Side-chain replacements in a nanobody against a bacterial phosphatase

The target is a probable serine/threonine protein phosphatase from bacteria.

Target sequence: MRLGVLSDLHANLPALEAALEALRAEAVDEVLVLGDLVGYGPHPRQVIHRIWEEGLAAIAGAWDLRVAYPLPGPLPEGVGKATLEWTRAQLGEKELAYLRSLRLSHRRAYGRMRLVAFHGKPGDPEERVDLLGPARDLAFFLEQYGAEALLLGGSHLPLARRVGRGLVADPGSVGLSLTGEHGADAMVLDTETLEARFLKVPYDLGPLLFDLRAWGLPPVLEQVYRFGRFPKKG

Starting nanobody, numbered sequentially along the chain: EVQLVESGGGLVQPGRSLTLSCAASGFSISDYAMGWYRQAPGKQRELVAAIFKSRIYLADSVKGRFTISRDNAKNSIYLQMNSLRPEDTALYYCAARDLDSYSLALYWGQGTQVTVSS

All structures and binding effects here are computed predictions, and none of these nanobodies has been made or assayed.

Problem: The starting nanobody is the first parent sequence. Its Ser54, in CDR2, has no consistent contact with the target. What does Ser54→Thr do?

Solution: Predicted binding is about the same, and the parent sequence stays. Threonine also makes no lasting contact, which probably explains why its extra methyl group matters little.

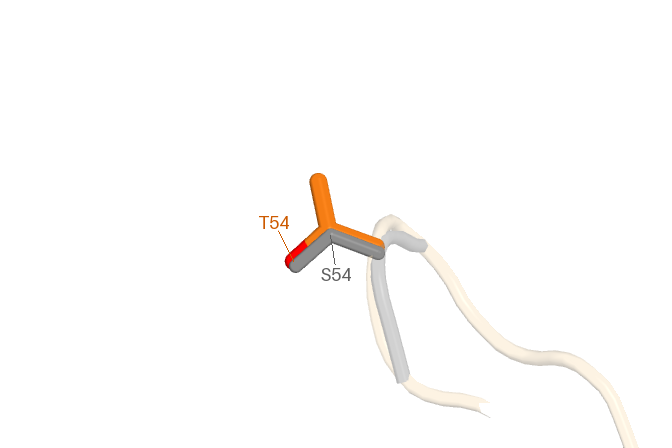
Ser54→Thr, with the old side chain gray and the new one orange; target residues, blue in close-ups, are too distant to appear here. In every panel, a dashed line is a polar contact in that particular model; the text follows the consensus of the predictions, so the two can differ.

Problem: Lys53 in CDR2 only grazes the target's Trp215. How does Lys53→Phe fare?

Solution: The predicted effect is strongly negative. The mutant has no reliable placement on the target and is dropped. Lysine's marginal contact does not explain so large a loss.

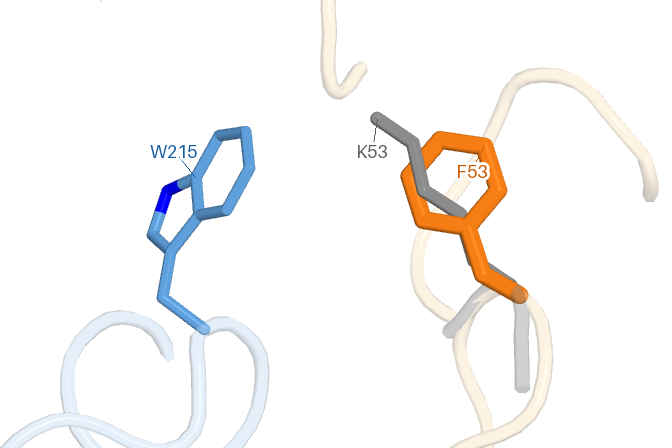
Lys53→Phe overlaid on the parent's pose, beside target Trp215.

Problem: Tyr102 in CDR3 hydrogen-bonds to target Arg45, His49 and Glu95, and lies against the first two. What follows from Tyr102→Gln?

Solution: The predicted effect is neutral, so tyrosine stays. Glutamine rests against target Gln46 and hydrogen-bonds to its backbone, while binder Tyr57 loses its hydrogen bond to target Arg213. The original bonds appear dispensable, or else the new contact compensates.

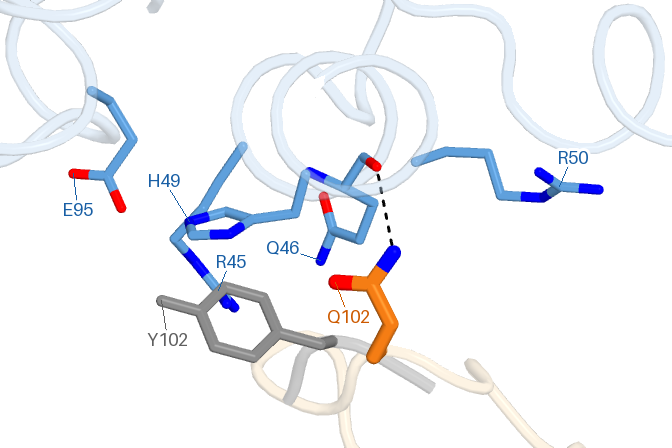
Tyr102→Gln with target Arg45, Gln46, His49, Arg50 and Glu95.

Problem: Gly35 in CDR1 brushes target Phe210, Phe52 in CDR2 sits against target Ala214 and Trp215, and the backbone of Ser101 in CDR3 hydrogen-bonds to target Gln46. What is expected of Gly35→Leu + Phe52→Tyr + Ser101→Thr?

Solution: The combination is expected to hurt badly and is discarded. No dependable complex emerges. Leucine may crowd target Phe210, or the tyrosine hydroxyl may suit a nonpolar patch poorly, but the effects cannot be separated.

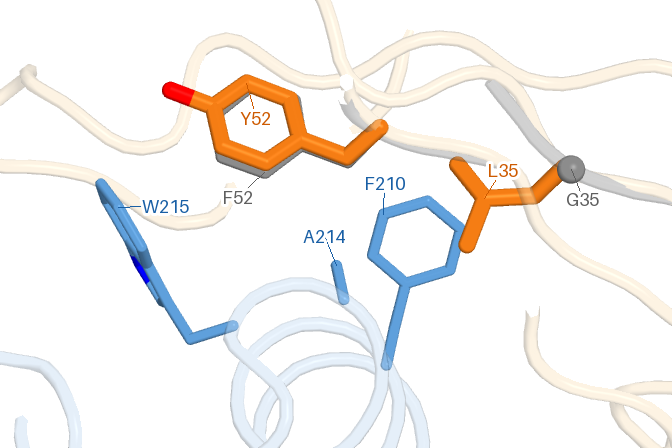
Phe52→Tyr and Gly35→Leu overlaid on the parent's pose, with target Phe210, Ala214 and Trp215.

Problem: Arg97 in CDR3 lies against target Phe210 and Asp211 and forms a salt bridge with the aspartate. What happens with Arg97→Tyr?

Solution: Predicted binding is much weaker, with no clear bound arrangement, and arginine stays. Tyrosine offers a ring for packing but no positive charge, so loss of the salt bridge is a plausible cause.

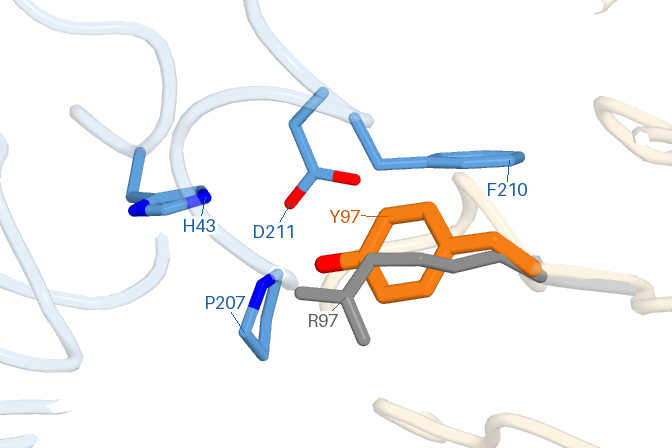
Arg97→Tyr overlaid on the parent's pose, with target His43, Pro207, Phe210 and Asp211.

Problem: Ala50 in CDR2 just reaches target Phe210. Binder Phe52 meets target Ala214 and Trp215, and binder Ser101 bonds through its backbone to target Gln46. How does Ala50→Tyr + Phe52→Leu + Ser101→Leu compare?

Solution: By the model, this mutant is far less likely to bind, and it is set aside. Its position on the target is uncertain. Added bulk at binder position 50 or the missing ring at 52 could be responsible, though no replacement is tested alone.

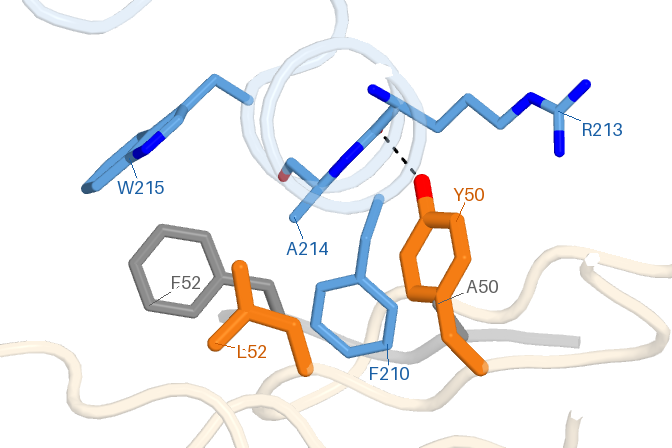
Ala50→Tyr and Phe52→Leu with target Phe210, Arg213, Ala214 and Trp215.

Problem: Leu104 in CDR3 nestles against target His43 and Gln46. What does Leu104→Asn do?

Solution: The replacement has a large negative predicted effect, so leucine remains. No trustworthy contacts can be read from the mutant. Asparagine is similar in size but polar, which suggests that this site needs a nonpolar surface.

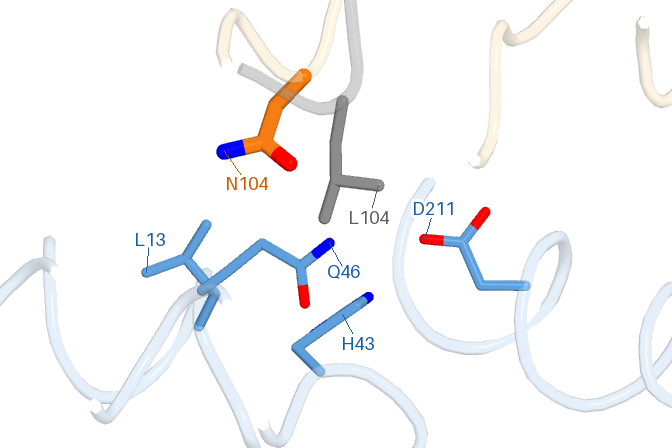
Leu104→Asn overlaid on the parent's pose, with target Leu13, His43, Gln46 and Asp211.

Problem: Binder Gly35 skims target Phe210, binder Phe52 contacts target Ala214 and Trp215, and binder Arg97 pairs with target Asp211. What comes of Gly35→Lys + Phe52→Tyr + Arg97→Lys?

Solution: Much weaker binding is predicted, without a settled complex, and the parent sequence is retained. Keeping a positive charge at binder position 97 is not enough in this combination. Arginine's shape may matter, but either accompanying replacement could also cause the loss.

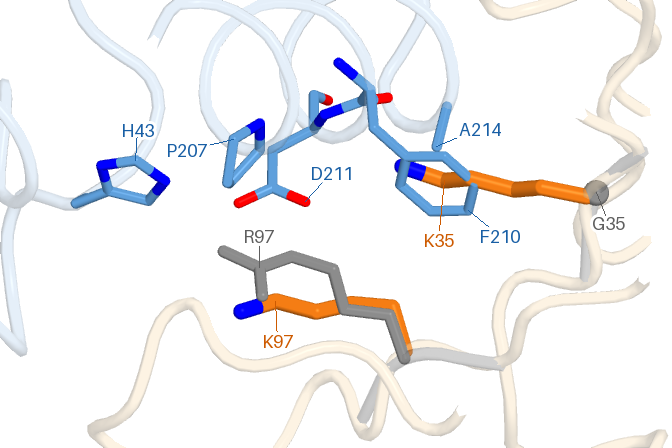
Arg97→Lys and Gly35→Lys overlaid on the parent's pose, near target Pro207, Phe210 and Asp211.

Problem: Arg55 in CDR2 leans on target Trp215 and hydrogen-bonds to its backbone. In CDR3, Leu99 touches target Asp211 and Trp215, and the backbone of binder Asp100 bonds to target Arg45. How does Arg55→Ala + Leu99→His + Asp100→Thr fare?

Solution: These replacements are expected to hurt greatly, and none is kept. The mutant cannot be placed with confidence. Shortening the arginine and making the leucine site polar may both uncover target Trp215, although each replacement's share is unknown.

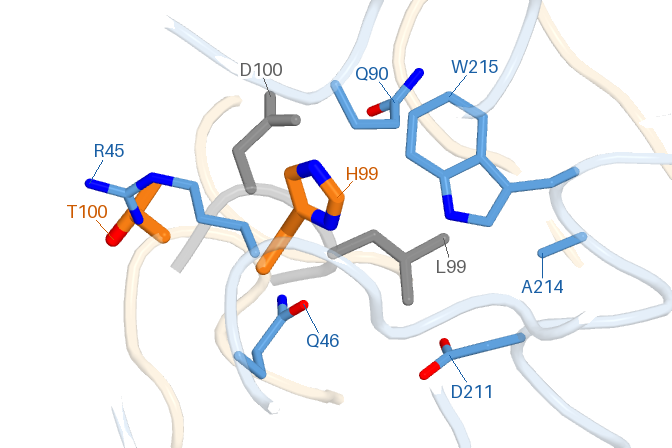
Leu99→His and Asp100→Thr near target Arg45, Gln46, Asp211 and Trp215.

Problem: Binder Leu99 lies against target Asp211 and Trp215. What is the effect of Leu99→Asp alone?

Solution: Predicted binding is far weaker, and leucine stays. No convincing complex forms in the model. Aspartate probably gives up nonpolar contact with the tryptophan while bringing a negative charge next to the target's own.

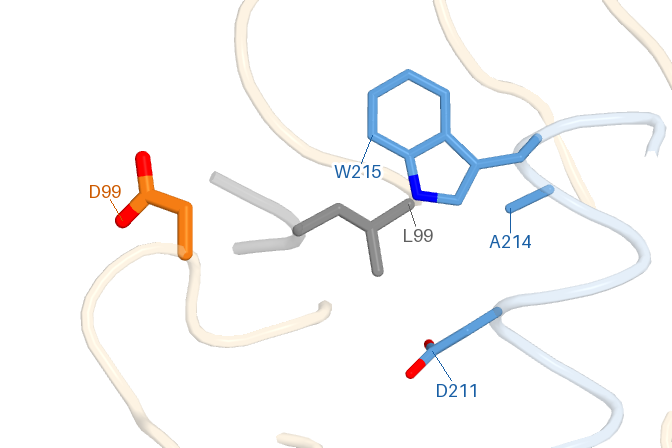
Leu99→Asp overlaid on the parent's pose, with target Asp211, Ala214 and Trp215.

Problem: At the same site beside target Asp211 and Trp215, what does the binder replacement Leu99→Glu do?

Solution: This mutant is also much less likely to bind, by the model, and is dropped. Its placement is again unresolved. An extra methylene brings no rescue, suggesting that the difficulty is charge or polarity more than reach.

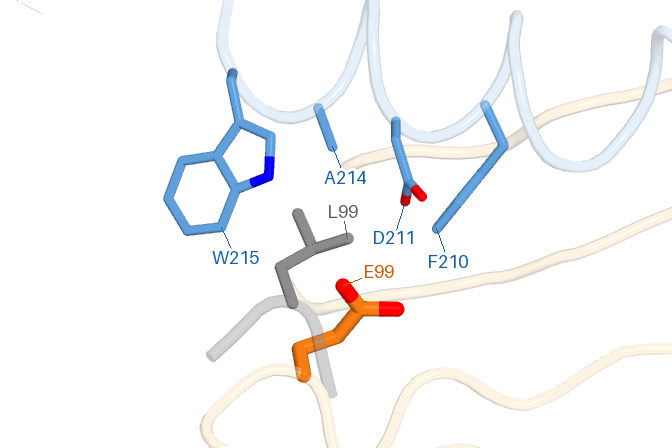
Leu99→Glu with target Phe210, Asp211, Ala214 and Trp215.

Problem: Binder Arg97 touches target Phe210 and makes the salt bridge to target Asp211. What follows from Arg97→Glu?

Solution: The predicted effect is sharply negative, with no reliable binding geometry, so arginine remains. Glutamate would likely repel the target aspartate. Together with the tyrosine mutant, this points to a need for positive charge here.

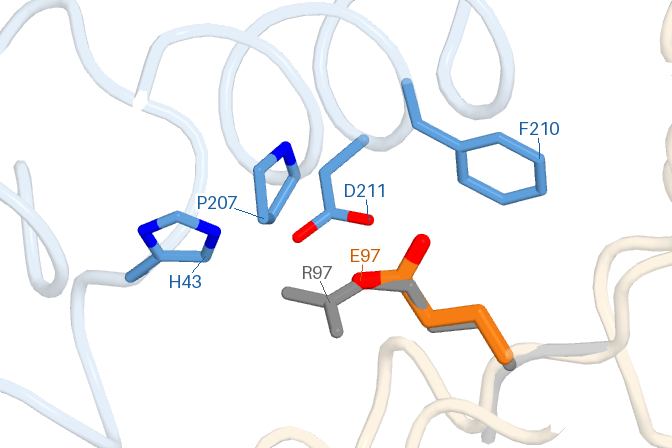
Arg97→Glu overlaid on the parent's pose, with target His43, Pro207, Phe210 and Asp211.

Problem: Binder Tyr102 rests on target Arg45 and His49, hydrogen-bonding to both and to target Glu95. How does Tyr102→Met compare?

Solution: Predicted binding is stronger, and this mutant becomes the parent sequence. Methionine makes none of those hydrogen bonds but fits against target Arg45, Gln46 and His49. Since flexible, polar glutamine is neutral here, the gain may come from combining flexibility with a nonpolar surface.

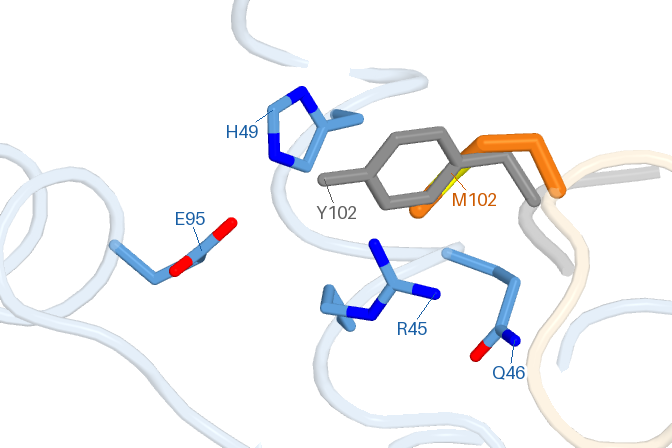
Tyr102→Met with target Arg45, Gln46, His49 and Glu95.

Problem: In the parent sequence carrying Met102, the backbone of Ser101 hydrogen-bonds to target Gln46. What does Ser101→Gln do?

Solution: It is expected to make little difference and is not adopted. The new glutamine only grazes target Gln46. Binder Leu104 trades its contact with that residue for target Leu13 and Pro14, and binder Leu99 gains target Ala214. These gains and losses may roughly cancel.

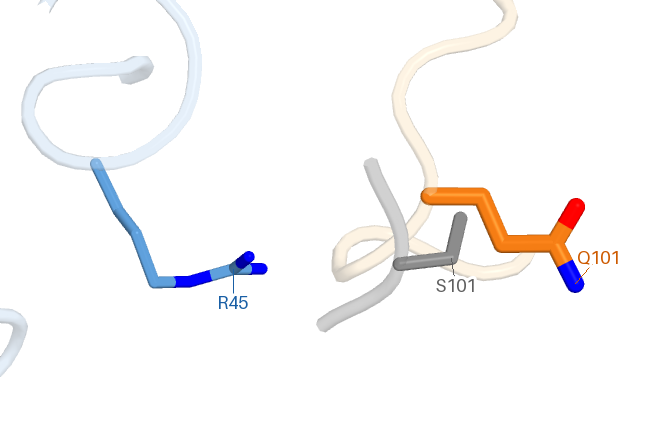
Ser101→Gln beside target Arg45.

Problem: Asp100 in CDR3 hydrogen-bonds through its backbone to target Arg45. What is expected of Asp100→Leu?

Solution: The predicted effect is positive, and Leu100 joins Met102 in the parent sequence. The backbone bond survives, and leucine adds contact with target Trp215. The likely benefit is new nonpolar packing at a position whose existing bond does not require an acidic side chain.

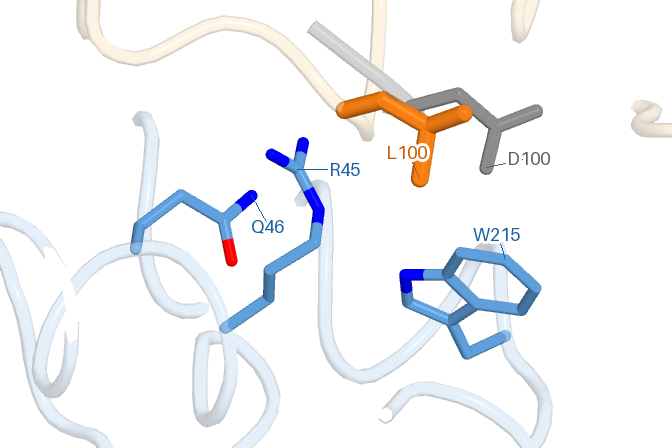
Asp100→Leu with target Arg45, Gln46 and Trp215.

Problem: Tyr57 in CDR2 lies along target Arg213 and hydrogen-bonds to it. What happens with Tyr57→Gln?

Solution: Predicted binding is much weaker, so tyrosine stays. Glutamine still touches target Arg213 but lacks the hydrogen bond, and binder Arg55 shifts its bond from the backbone of target Trp215 to that of Ala214. The Tyr102→Gln mutant loses the same tyrosine bond without a net penalty, so the broad aromatic ring may be the more important feature.

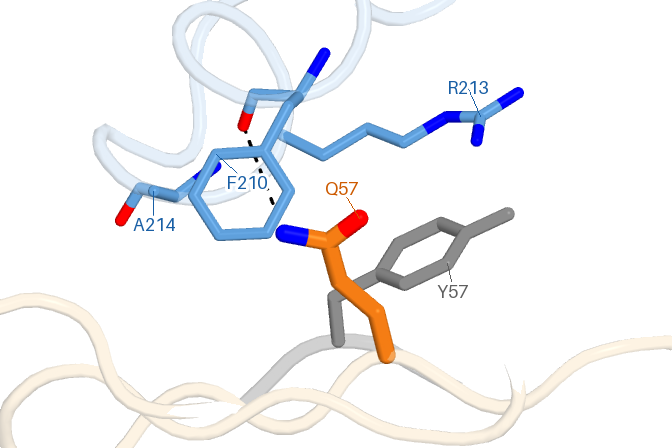
Tyr57→Gln with target Phe210, Arg213 and Ala214.

Problem: In CDR1, Ser28 has no persistent target contact and Ala33 touches target Phe210, as does Leu106 in CDR3. How does Ser28→Ala + Ala33→Gly + Leu106→Phe fare?

Solution: By the model, the mutant is more likely to bind, and all three replacements are kept. Binder Phe106 spreads over target Gly206, Pro207 and Phe210. Binder Gly33 scarcely reaches that phenylalanine, and Ala28 still has no regular partner. Binder Ala50 now rests on target Phe210, and binder Arg97 on target Pro207. The new ring may cover this helix more fully, but the gain belongs to the set as a whole.

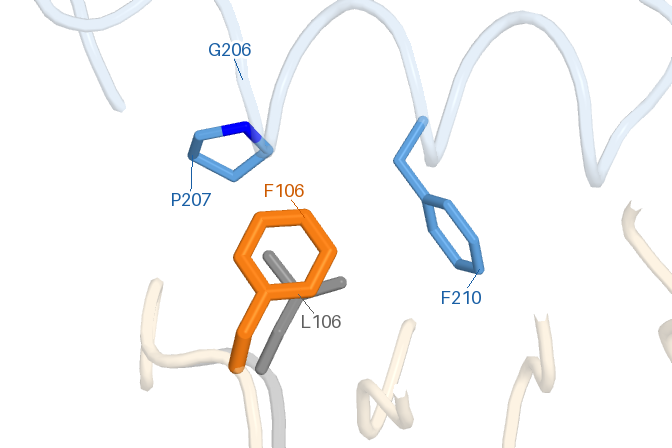
Leu106→Phe with target Gly206, Pro207 and Phe210.

The best design overall carries Ser28→Ala + Ala33→Gly + Asp100→Leu + Tyr102→Met + Leu106→Phe. Its predicted binding is far stronger than that of the starting nanobody, and its interface is modelled with confidence.

Final sequence: EVQLVESGGGLVQPGRSLTLSCAASGFAISDYGMGWYRQAPGKQRELVAAIFKSRIYLADSVKGRFTISRDNAKNSIYLQMNSLRPEDTALYYCAARDLLSMSLAFYWGQGTQVTVSS

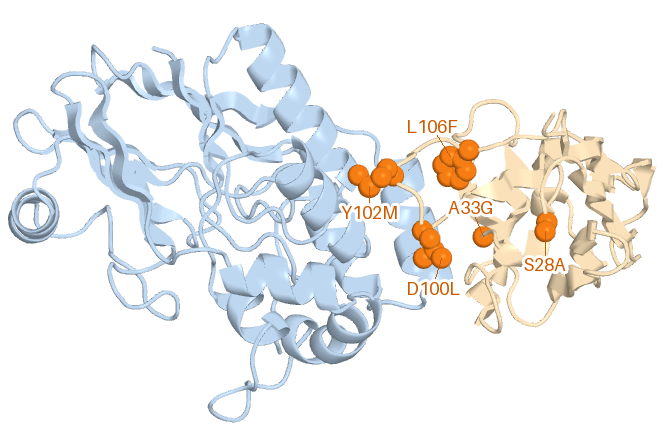
The final complex, with the target pale blue, the binder pale orange and side chains that differ from the start as orange spheres.

The predictions favor a binder that covers the target's helical stretch from Gly206 to Trp215 with mostly nonpolar side chains. Target Phe210 is surrounded by the binder's framework residues Tyr37 and Leu47, along with Ala50, Arg97, Leu99 and Phe106. Target Trp215 is met by binder Phe52, Arg55, Leu99 and Leu100. Within this surface, the favored binder has arginine at 97 to pair with target Asp211 and tyrosine at 57 to lie against target Arg213.

In CDR3, the predictions favor leucine at 99, 100 and 104 and methionine at 102. In the final model, the backbones of binder Leu99 and Leu100 hydrogen-bond to target Gln46 and Arg45, respectively. Binder Met102 meets target Gln46 and Arg50, and binder Leu104 reaches target Leu13, Pro14, Glu17 and Pro207.

On the binder, the predictions disfavor acidic residues at 97 or 99, tyrosine at 97, asparagine at 104, glutamine at 57 and, for unclear reasons, phenylalanine at 53. Enlarging positions 35 or 50 and replacing Phe52 or Arg55 also look risky, though that evidence comes only from combined replacements.